The target is a universal stress protein from Sporomusaceae.

Target sequence: MPVKKILVAFDGSKHSRKALEWALNSYEAGTASIEVVTVVEPIANYSIPEAFPLEVTAFHQDQQAMREEKLKELRQEWAACGKEFTTHVLNGNVVETLLDYSMESKADLLVTGTRGAGGFKGLLLGSVAHELVTHAKMPVVVVK

Starting minibinder sequence: PSPAELAFETLREMGLDPDAFIAEIFPGWRRIDADAIKEPTRVAFELVHESPAGEIATLYPPRPKRPGQ

Predicted structure:
């Protein structure tokens, strides 16, 4: 049964880059759609103690724009190699947002790296990957 | 049953043919024992694969429903 929709969780880390590379090298153009998603967390997770309401909104919008630009650069990088994918920036708690979007988008396969940007204990699964594997409603591939 | 057997059962319950599904997503890779990787995960229901170049990727089917609800 062919996989038609692949969702790749991406945070810019080397592990998430390996995950994307696996997906792009494993599926020829036109056999499945690949969507790369990045989640921007609420401002409270950035520990900015002097933030005011207006500065908080501007900071979050700046984070959104920075992630969009990084994803645009990523698309351009791979387009030079003949690989295409769509991208989205989502907002919210990383795990809950990824799980909800994976179901909303009807992903057949969810792909992630072993760890995210925050390094942790060697080669163990990071907390995001562990939660995705535990709770996802579709198969998950974790790329090392 | 072994973790691999449980993973296969879960894929079948989803209406997938496990061998065909794995061959689609990991063409030319081989399945290896989870204990063979240097730092195995603590998640059951894993199917670990190795490419000819030694790359590692693991397939985790959705967790099976608990028996006897």
């Amino acid at each position: 049964m062919p996989v038609k929709k692949i969702l790749v969780a991406f945070d810019g880390s080397k592990h998430s880059r390996k995950a994307l590379e696996w997906a792009l090298n494993s599926y020829e153009a036109g056999t499945a759609s690949i969507e790369v998603v990045t989640v921007v967390e609420p401002i409270a997770n950035y520990s900015i103690p002097e933030a005011f309401p207006l500065e908080v909104t501007a900071f979050h919008q700046d984070q959104q724009a920075m992630r969009e630009e990084k994803l645009k650069e990523l698309r351009q990088e791979w387009a030079a190699c003949g690989k295409e994918f769509t991208t989205h920036v989502l907002n919210g708690n990383v795990v809950e947002t990824l799980l909800d979007y994976s179901m909303e988008s009807k992903a057949d396969l969810l792909v992630t790296g072993t760890r995210g940007a925050g390094g942790f204990k060697g080669l163990l699964l990071g907390s995001v990957a562990h939660e995705l594997v535990t709770h996802a409603k579709m198969p998950v591939v974790v790329v090392k | 049953p072994s973790p691999a057997e449980l993973a296969f059962e879960t894929l079948r319950e989803m209406g997938l043919d496990p061998d065909a599904f794995i061959a689609e997503i990991f063409p030319g890779w081989r399945r290896i024992d989870a204990d063979a990787i240097k730092e195995p995960t603590r998640v059951a229901f894993e199917l670990v694969h190795e490419s000819p170049a030694g790359e590692i990727a693991t397939l985790y089917p959705p967790r099976p429903k608990r028996p006897g609800q």

All structures here are computed, so every effect on binding is a prediction rather than a measurement.

## Trial 1: Positions 26 and 62

Changing the binder's Phe26 to Ile and Pro62 to Thr gives far lower predicted affinity than the starting design, our first reference. Originally, loop residue Phe26 rests against target Trp22 and Val141, while Pro62 in strand 3 meets target Lys137, Met138 and Pro139. The variant cannot be placed reliably, so its contacts are unknown.

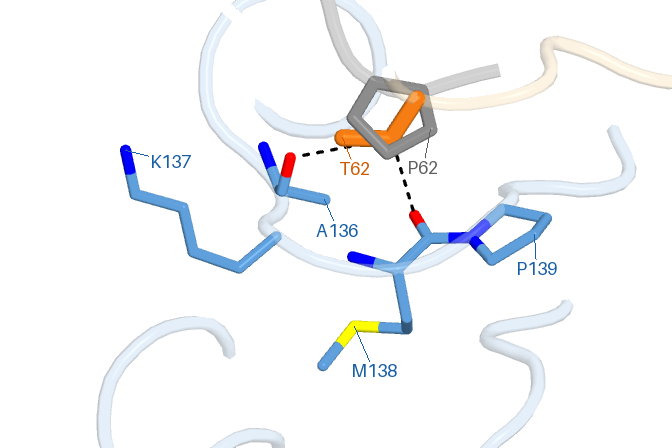
Pro62 to Thr near target Lys137, Met138 and Pro139, with the old side chain gray, the new one orange and target residues blue. Throughout, dashed lines are the polar contacts of just the one model drawn; the discussion ignores those that don't recur across predictions.

## Trial 2: Positions 26 and 43

Phe26 to Ile now accompanies Val43 to Lys, and predicted affinity is again far lower. No dependable pose emerges. In the reference, Val43 of strand 2 touches target Val133, a nonpolar neighbor that may suit lysine poorly. The shared loss of the Phe26 ring is another possible cause.

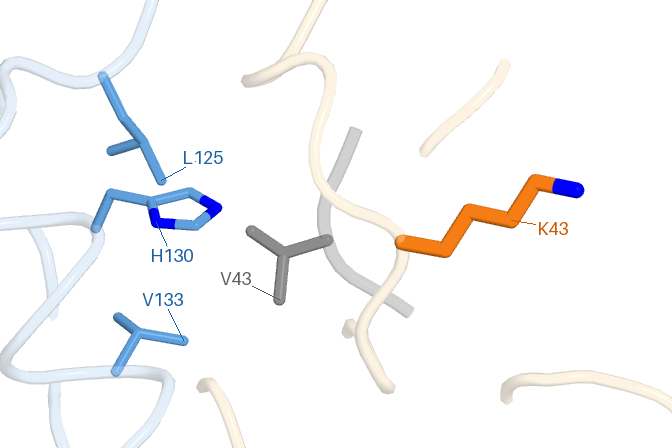
Val43 to Lys, superimposed on the reference pose, near target Leu125, His130 and Val133.

## Trial 3: Positions 37 and 56

With Ile37 to Met and Ile56 to Arg, predicted affinity is much lower. Position 37 in strand 1 has no stable contact either way, and Arg56 in strand 3 keeps the backbone hydrogen bond and packing with target Lys144. Binder Val43 leaves target Val133, while Glu46 gains a salt bridge to that lysine. Placing a positive arginine beside it may outweigh the gain.

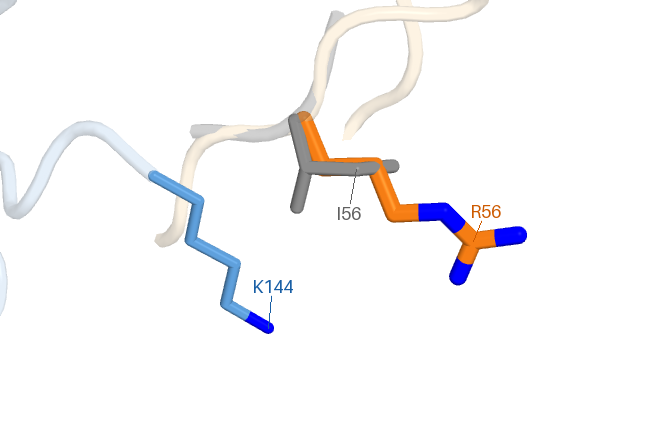
Ile56 to Arg beside target Lys144.

## Trial 4: Positions 24 and 26

Glu24 to Phe and Phe26 to Trp lower predicted affinity sharply. In helix 2, position 24 trades target Pro2 for Thr31. Trp26 keeps target Trp22 but loses Val141, and binder Ile25 and Val43 lose their contacts too. The larger rings may disrupt neighboring packing.

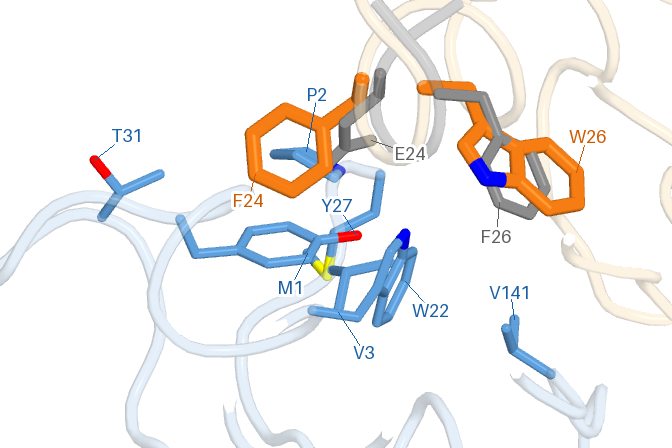
Glu24 to Phe and Phe26 to Trp among target Val3, Trp22, Tyr27 and Val141.

## Trial 5: Positions 14 and 35

Changing Met14 to Arg and Asp35 to His yields higher predicted affinity, and both changes enter the reference. Met14 in helix 1 lies against target Pro139, whereas Arg14 has no lasting partner. Neither does position 35 in strand 1, before or after, and binder Val43 loses target Val133. These contacts do not explain the gain.

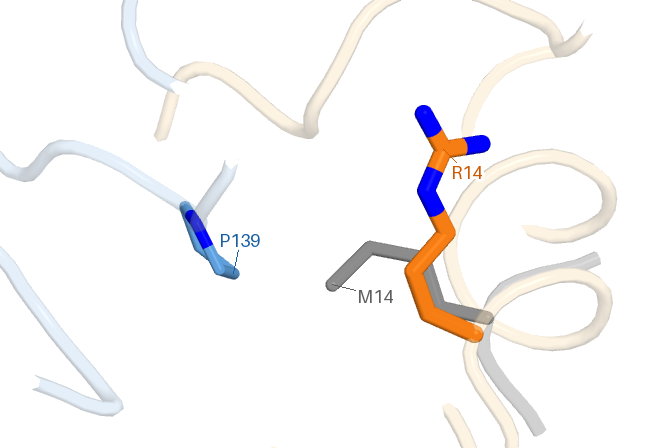
Met14 to Arg near target Pro139.

## Trial 6: Positions 46 and 61

After Glu46 to Gly and Pro61 to Leu, predicted affinity is higher, making this the new reference. Position 46 in strand 2 forms no steady contact, but Leu61 in strand 3 reaches target Pro139, which the proline does not. Leucine may offer both nonpolar surface and a backbone better suited to a strand, though its effect is not isolated.

Elsewhere, binder Arg14 meets target Met138, Ile37 meets target Thr134, and Glu24 hydrogen-bonds to the backbone of target Val3. Binder Pro62 gives up target Met138 and Pro139.

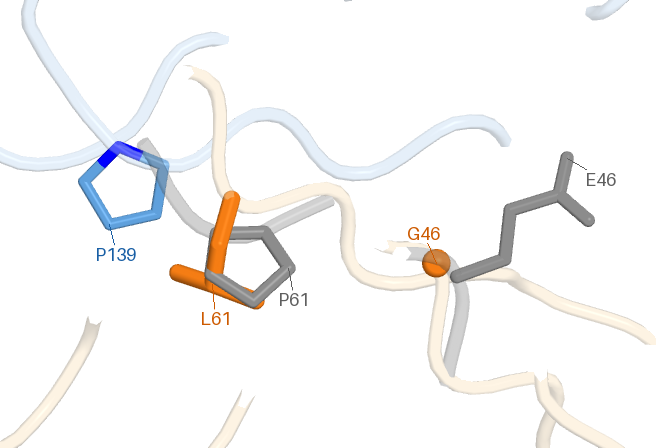
Pro61 to Leu and Glu46 to Gly, with target Pro139.

## Trial 7: Positions 21 and 25

Phe21 to Met and Ile25 to Leu, both in helix 2, leave predicted affinity about the same, so the reference stays. Met21 keeps target Pro139 but loses Val3, while Leu25 keeps target Trp22 and adds Tyr27. Both remain hydrophobic, which may explain the tolerance.

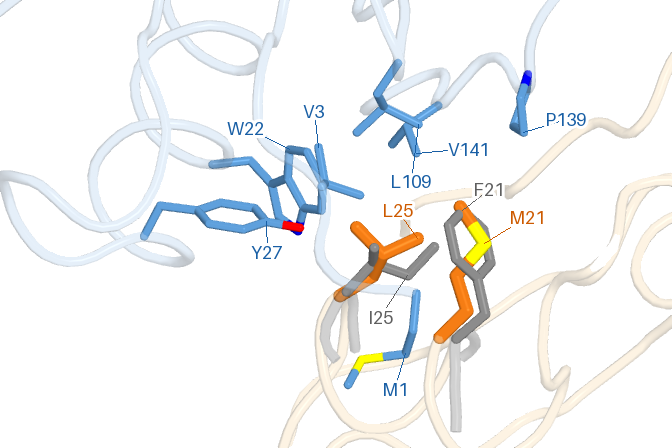
Ile25 to Leu and Phe21 to Met near target Val3, Trp22, Tyr27 and Pro139.

## Trial 8: Positions 21 and 60

Pairing Phe21 to Leu with Tyr60 to Thr makes predicted affinity far lower. Tyr60 in strand 3 spans target Val133 and Val142. The smaller threonine loses the latter, although it keeps the backbone pairing with target Val140 and adds a hydrogen bond there. Leu21 loses target Val3. The extra bond apparently cannot replace the missing hydrophobic coverage.

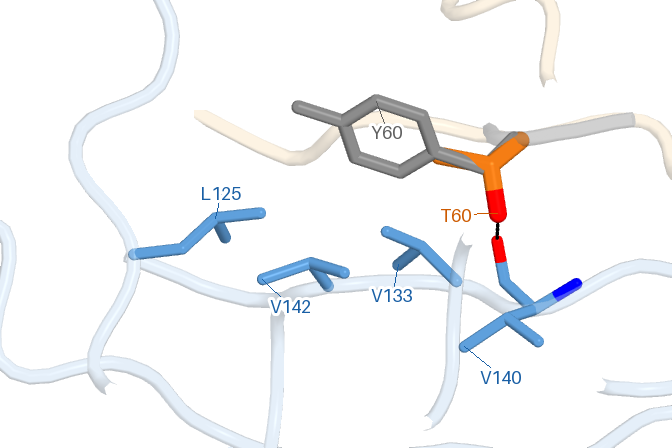
Tyr60 to Thr beside target Val133, Val140 and Val142.

## Trial 9: Positions 26 and 60

For Phe26 to Tyr with Tyr60 to Gly, predicted affinity is much lower. The binding pose is uncertain, leaving only chemistry to reason from. Glycine removes the ring covering two target valines and can loosen a strand, while Tyr26 brings a hydroxyl to a largely nonpolar patch.

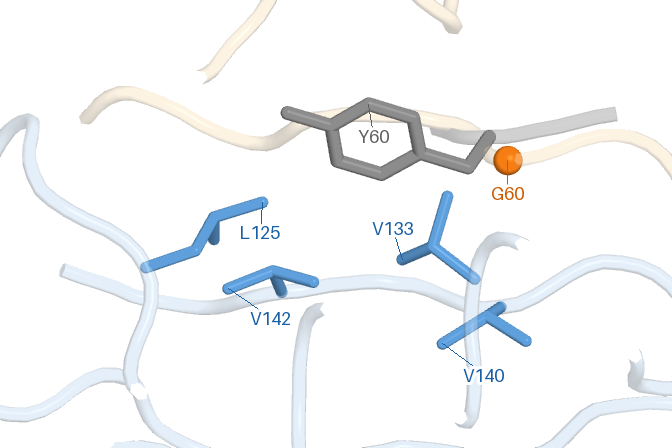
Tyr60 to Gly near target Val133, Val140 and Val142.

## Trial 10: Positions 25 and 60

Ile25 to Phe and Tyr60 to Val give lower predicted affinity. Phe25 reaches beyond target Trp22 to Val3 and Leu109, while binder Glu24 loses target Pro2 and Val3. Val60 preserves the backbone bond but packs against target Val140 in place of Val142. Crowding at 25 or reduced coverage at 60 could be responsible.

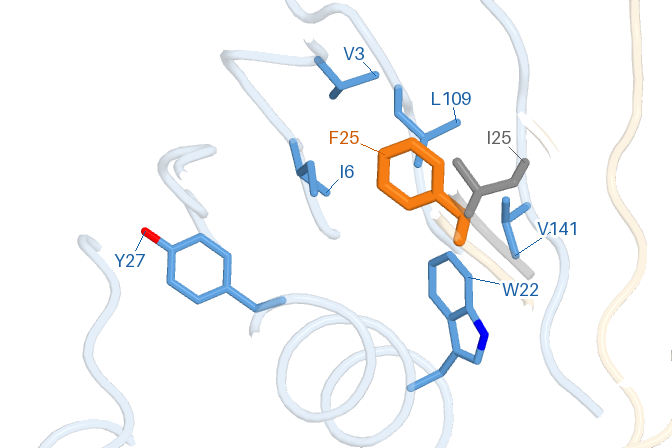
Ile25 to Phe among target Val3, Trp22 and Leu109.

## Trial 11: Positions 14 and 58

With Arg14 to Met and Thr58 to Val, predicted affinity is essentially unchanged, and neither is kept. Position 14 shifts from target Met138 to Pro139. Position 58 in strand 3 bonds to target Val142 through its backbone, which the similarly shaped valine also does.

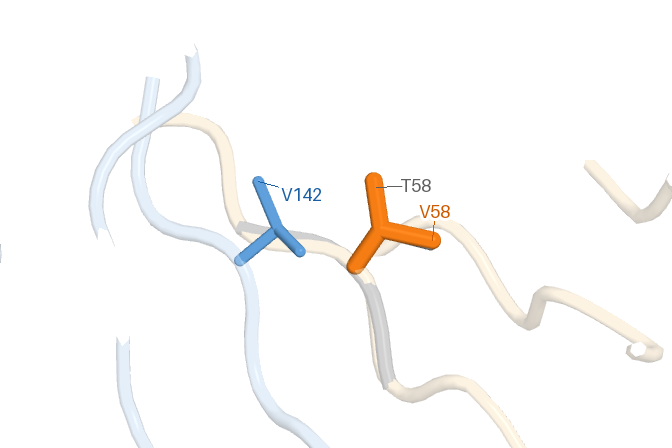
Thr58 to Val beside target Val142.

## Trial 12: Positions 24 and 62

Glu24 to Val and Pro62 to Asn leave predicted affinity roughly level, and the reference stands. Val24 loses the hydrogen bond to target Val3 and only grazes target Met1 and Tyr27. Unlike proline, Asn62 hydrogen-bonds to the target backbone at Val133 and Ala136. The gains and losses may cancel.

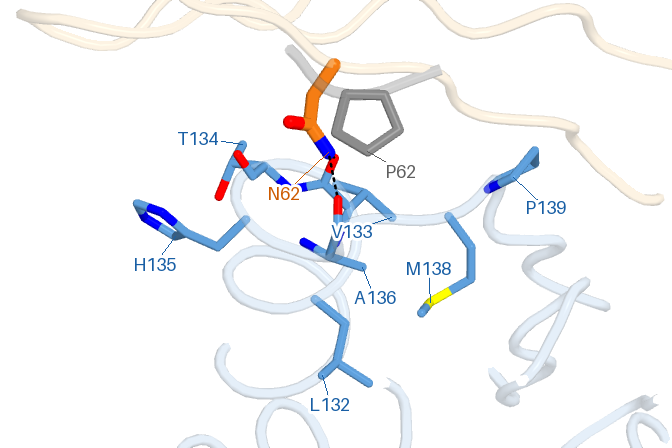
Pro62 to Asn near target Val133, Thr134, His135 and Ala136.

## Trial 13: Positions 24 and 37

Changing Glu24 to Phe and Ile37 to Leu has little effect on predicted affinity, so neither carries forward. Phe24 still touches target Val3 and Tyr27, without the hydrogen bond. Leu37 only brushes target Thr134 and its surroundings. This tolerance casts suspicion on Trp26 in trial 4, although the reference there differs.

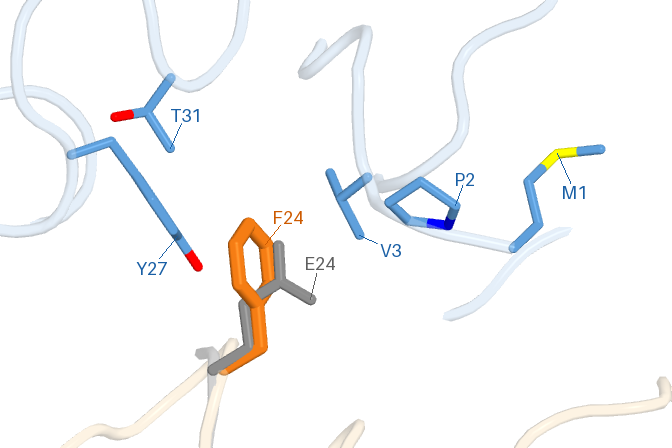
Glu24 to Phe near target Pro2, Val3 and Tyr27.

## Trial 14: Positions 25 and 60

Ile25 to Tyr with Tyr60 to Leu results in far lower predicted affinity. Tyr25 adds target Val3, Ile6, Tyr27 and Leu109 and a hydrogen bond with target Ser26, as binder Glu24 again loses target Pro2 and Val3. Leu60 retains the tyrosine's partners. A ring may fit poorly at 25, or leucine may fail to match the flat ring at 60.

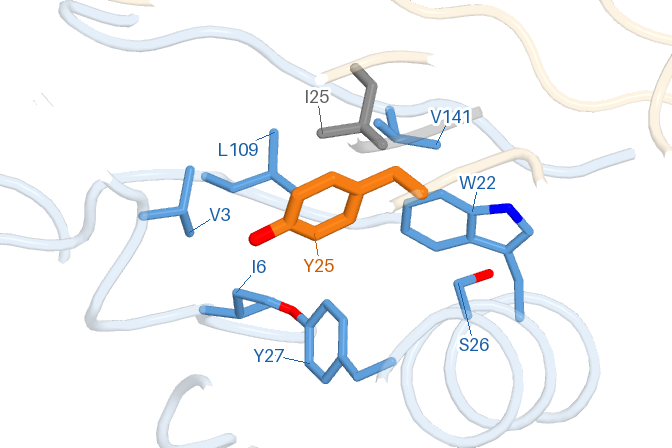
Ile25 to Tyr among target Val3, Trp22, Ser26 and Tyr27.

## Trial 15: Positions 22 and 25

After Ile22 to Leu and Ile25 to Leu, predicted affinity is similar and the reference remains. Binder position 22 in helix 2 has no stable contact in either form. Leu25 again adds target Tyr27 to Trp22, suggesting that either isomer suits this aromatic patch.

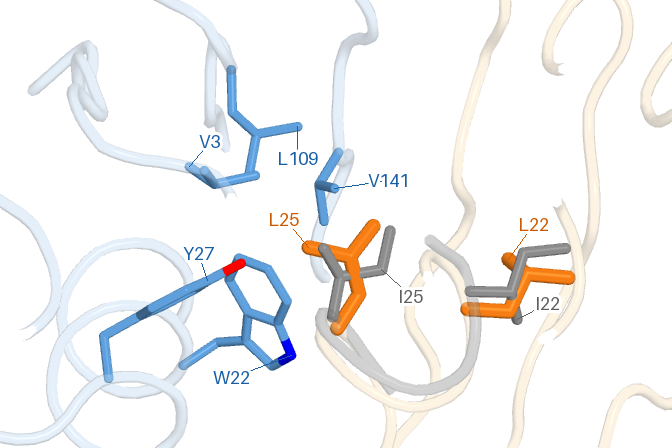
Ile25 to Leu and Ile22 to Leu, with target Trp22 and Tyr27.

## Trial 16: Positions 14 and 36

Arg14 to Met and Ala36 to Pro hardly move predicted affinity and are not retained. Met14 again exchanges target Met138 for Pro139, and position 36 in strand 1 still has no steady partner. Arginine therefore seems dispensable here, despite its part in trial 5.

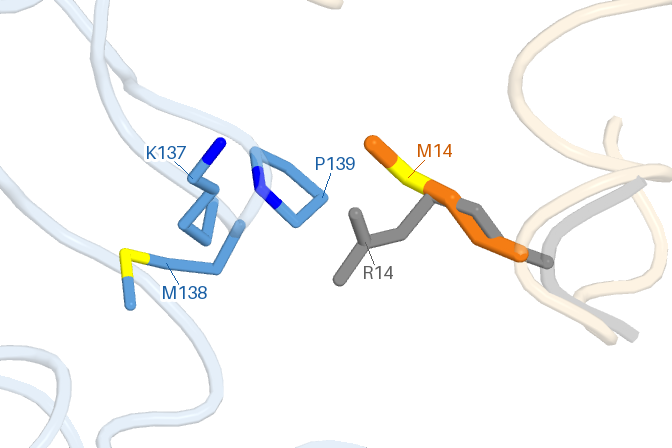
Arg14 to Met near target Lys137, Met138 and Pro139.

## Trial 17: Positions 26 and 61

With Phe26 to Trp and Leu61 to Phe, predicted affinity is lower. Trp26 still meets target Trp22 and Val141, and Phe61 still meets target Pro139. However, binder Arg14 loses target Met138 and Glu24 loses target Tyr27, so the added bulk may disturb the wider fit.

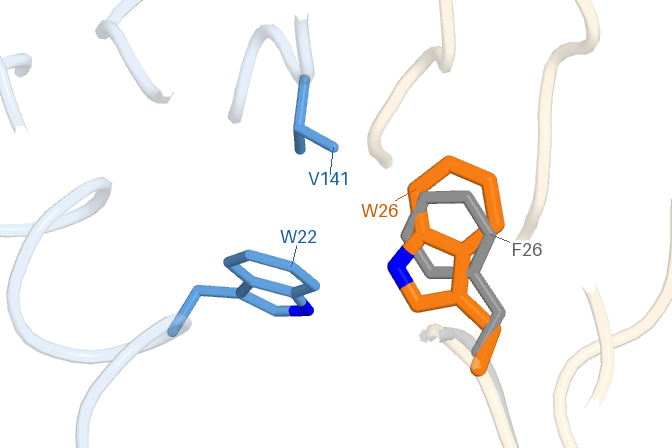
Phe26 to Trp beside target Trp22 and Val141.

## Trial 18: Positions 37 and 42

Ile37 to Ser and Arg42 to Leu lower predicted affinity greatly. Ser37 loses target Thr134. Arg42 in strand 2 hydrogen-bonds to that threonine's backbone and lies against it and target His135, whereas Leu42 touches only target Val133. Binder Glu39 and Ala44 also leave the threonine. Losing this cluster probably outweighs any relief of repulsion between Arg42 and target Lys137.

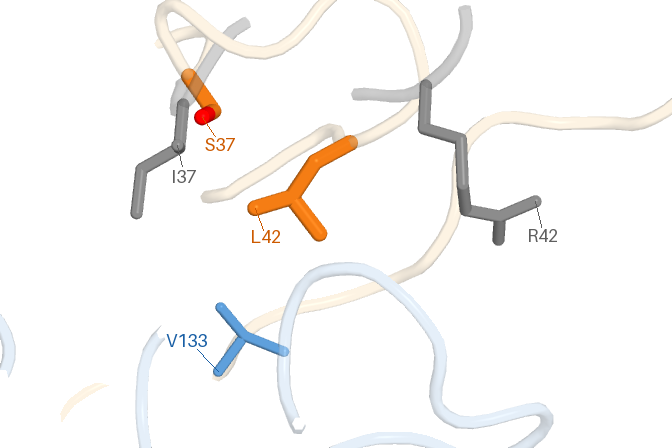
Arg42 to Leu and Ile37 to Ser near target Val133, with the old binder superimposed on the new pose.

## What the predictions favor

The best design comes from trial 6 and carries Met14 to Arg, Asp35 to His, Glu46 to Gly and Pro61 to Leu. Its predicted affinity is far higher than the starting design's.

Final sequence: PSPAELAFETLRERGLDPDAFIAEIFPGWRRIDAHAIKEPTRVAFGLVHESPAGEIATLYLPRPKRPGQ

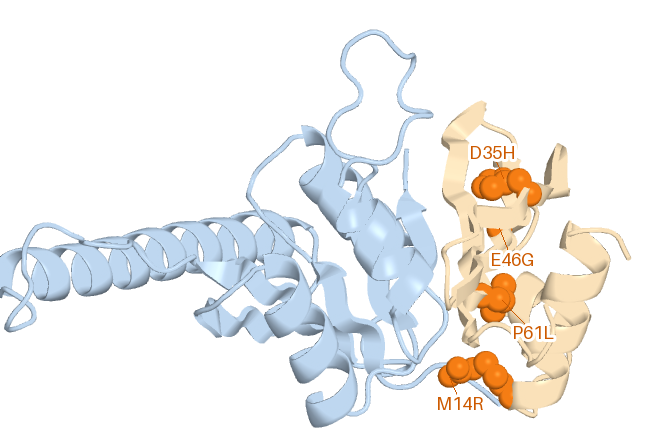
The final complex, with the target pale blue, the binder pale orange and side chains that differ from the start as orange spheres.

The predictions favor a binder strand whose backbone at positions 56, 58 and 60 pairs with target Lys144, Val142 and Val140. Side-chain preferences are inferences, since every trial pairs two changes. They point to tyrosine at 60 over the target valines, leucine at 61 against target Pro139, and phenylalanine at 26 with isoleucine or leucine at 25 against target Trp22. Around target Thr134, they favor an aliphatic residue at 37 and a hydrogen-bonding arginine at 42.

Binder positions 14, 24 and 58 appear more forgiving. The models argue against replacing Phe26 or Tyr60, putting a ring at 25, adding positive charge at 43 or 56, and dismantling the contacts around target Thr134.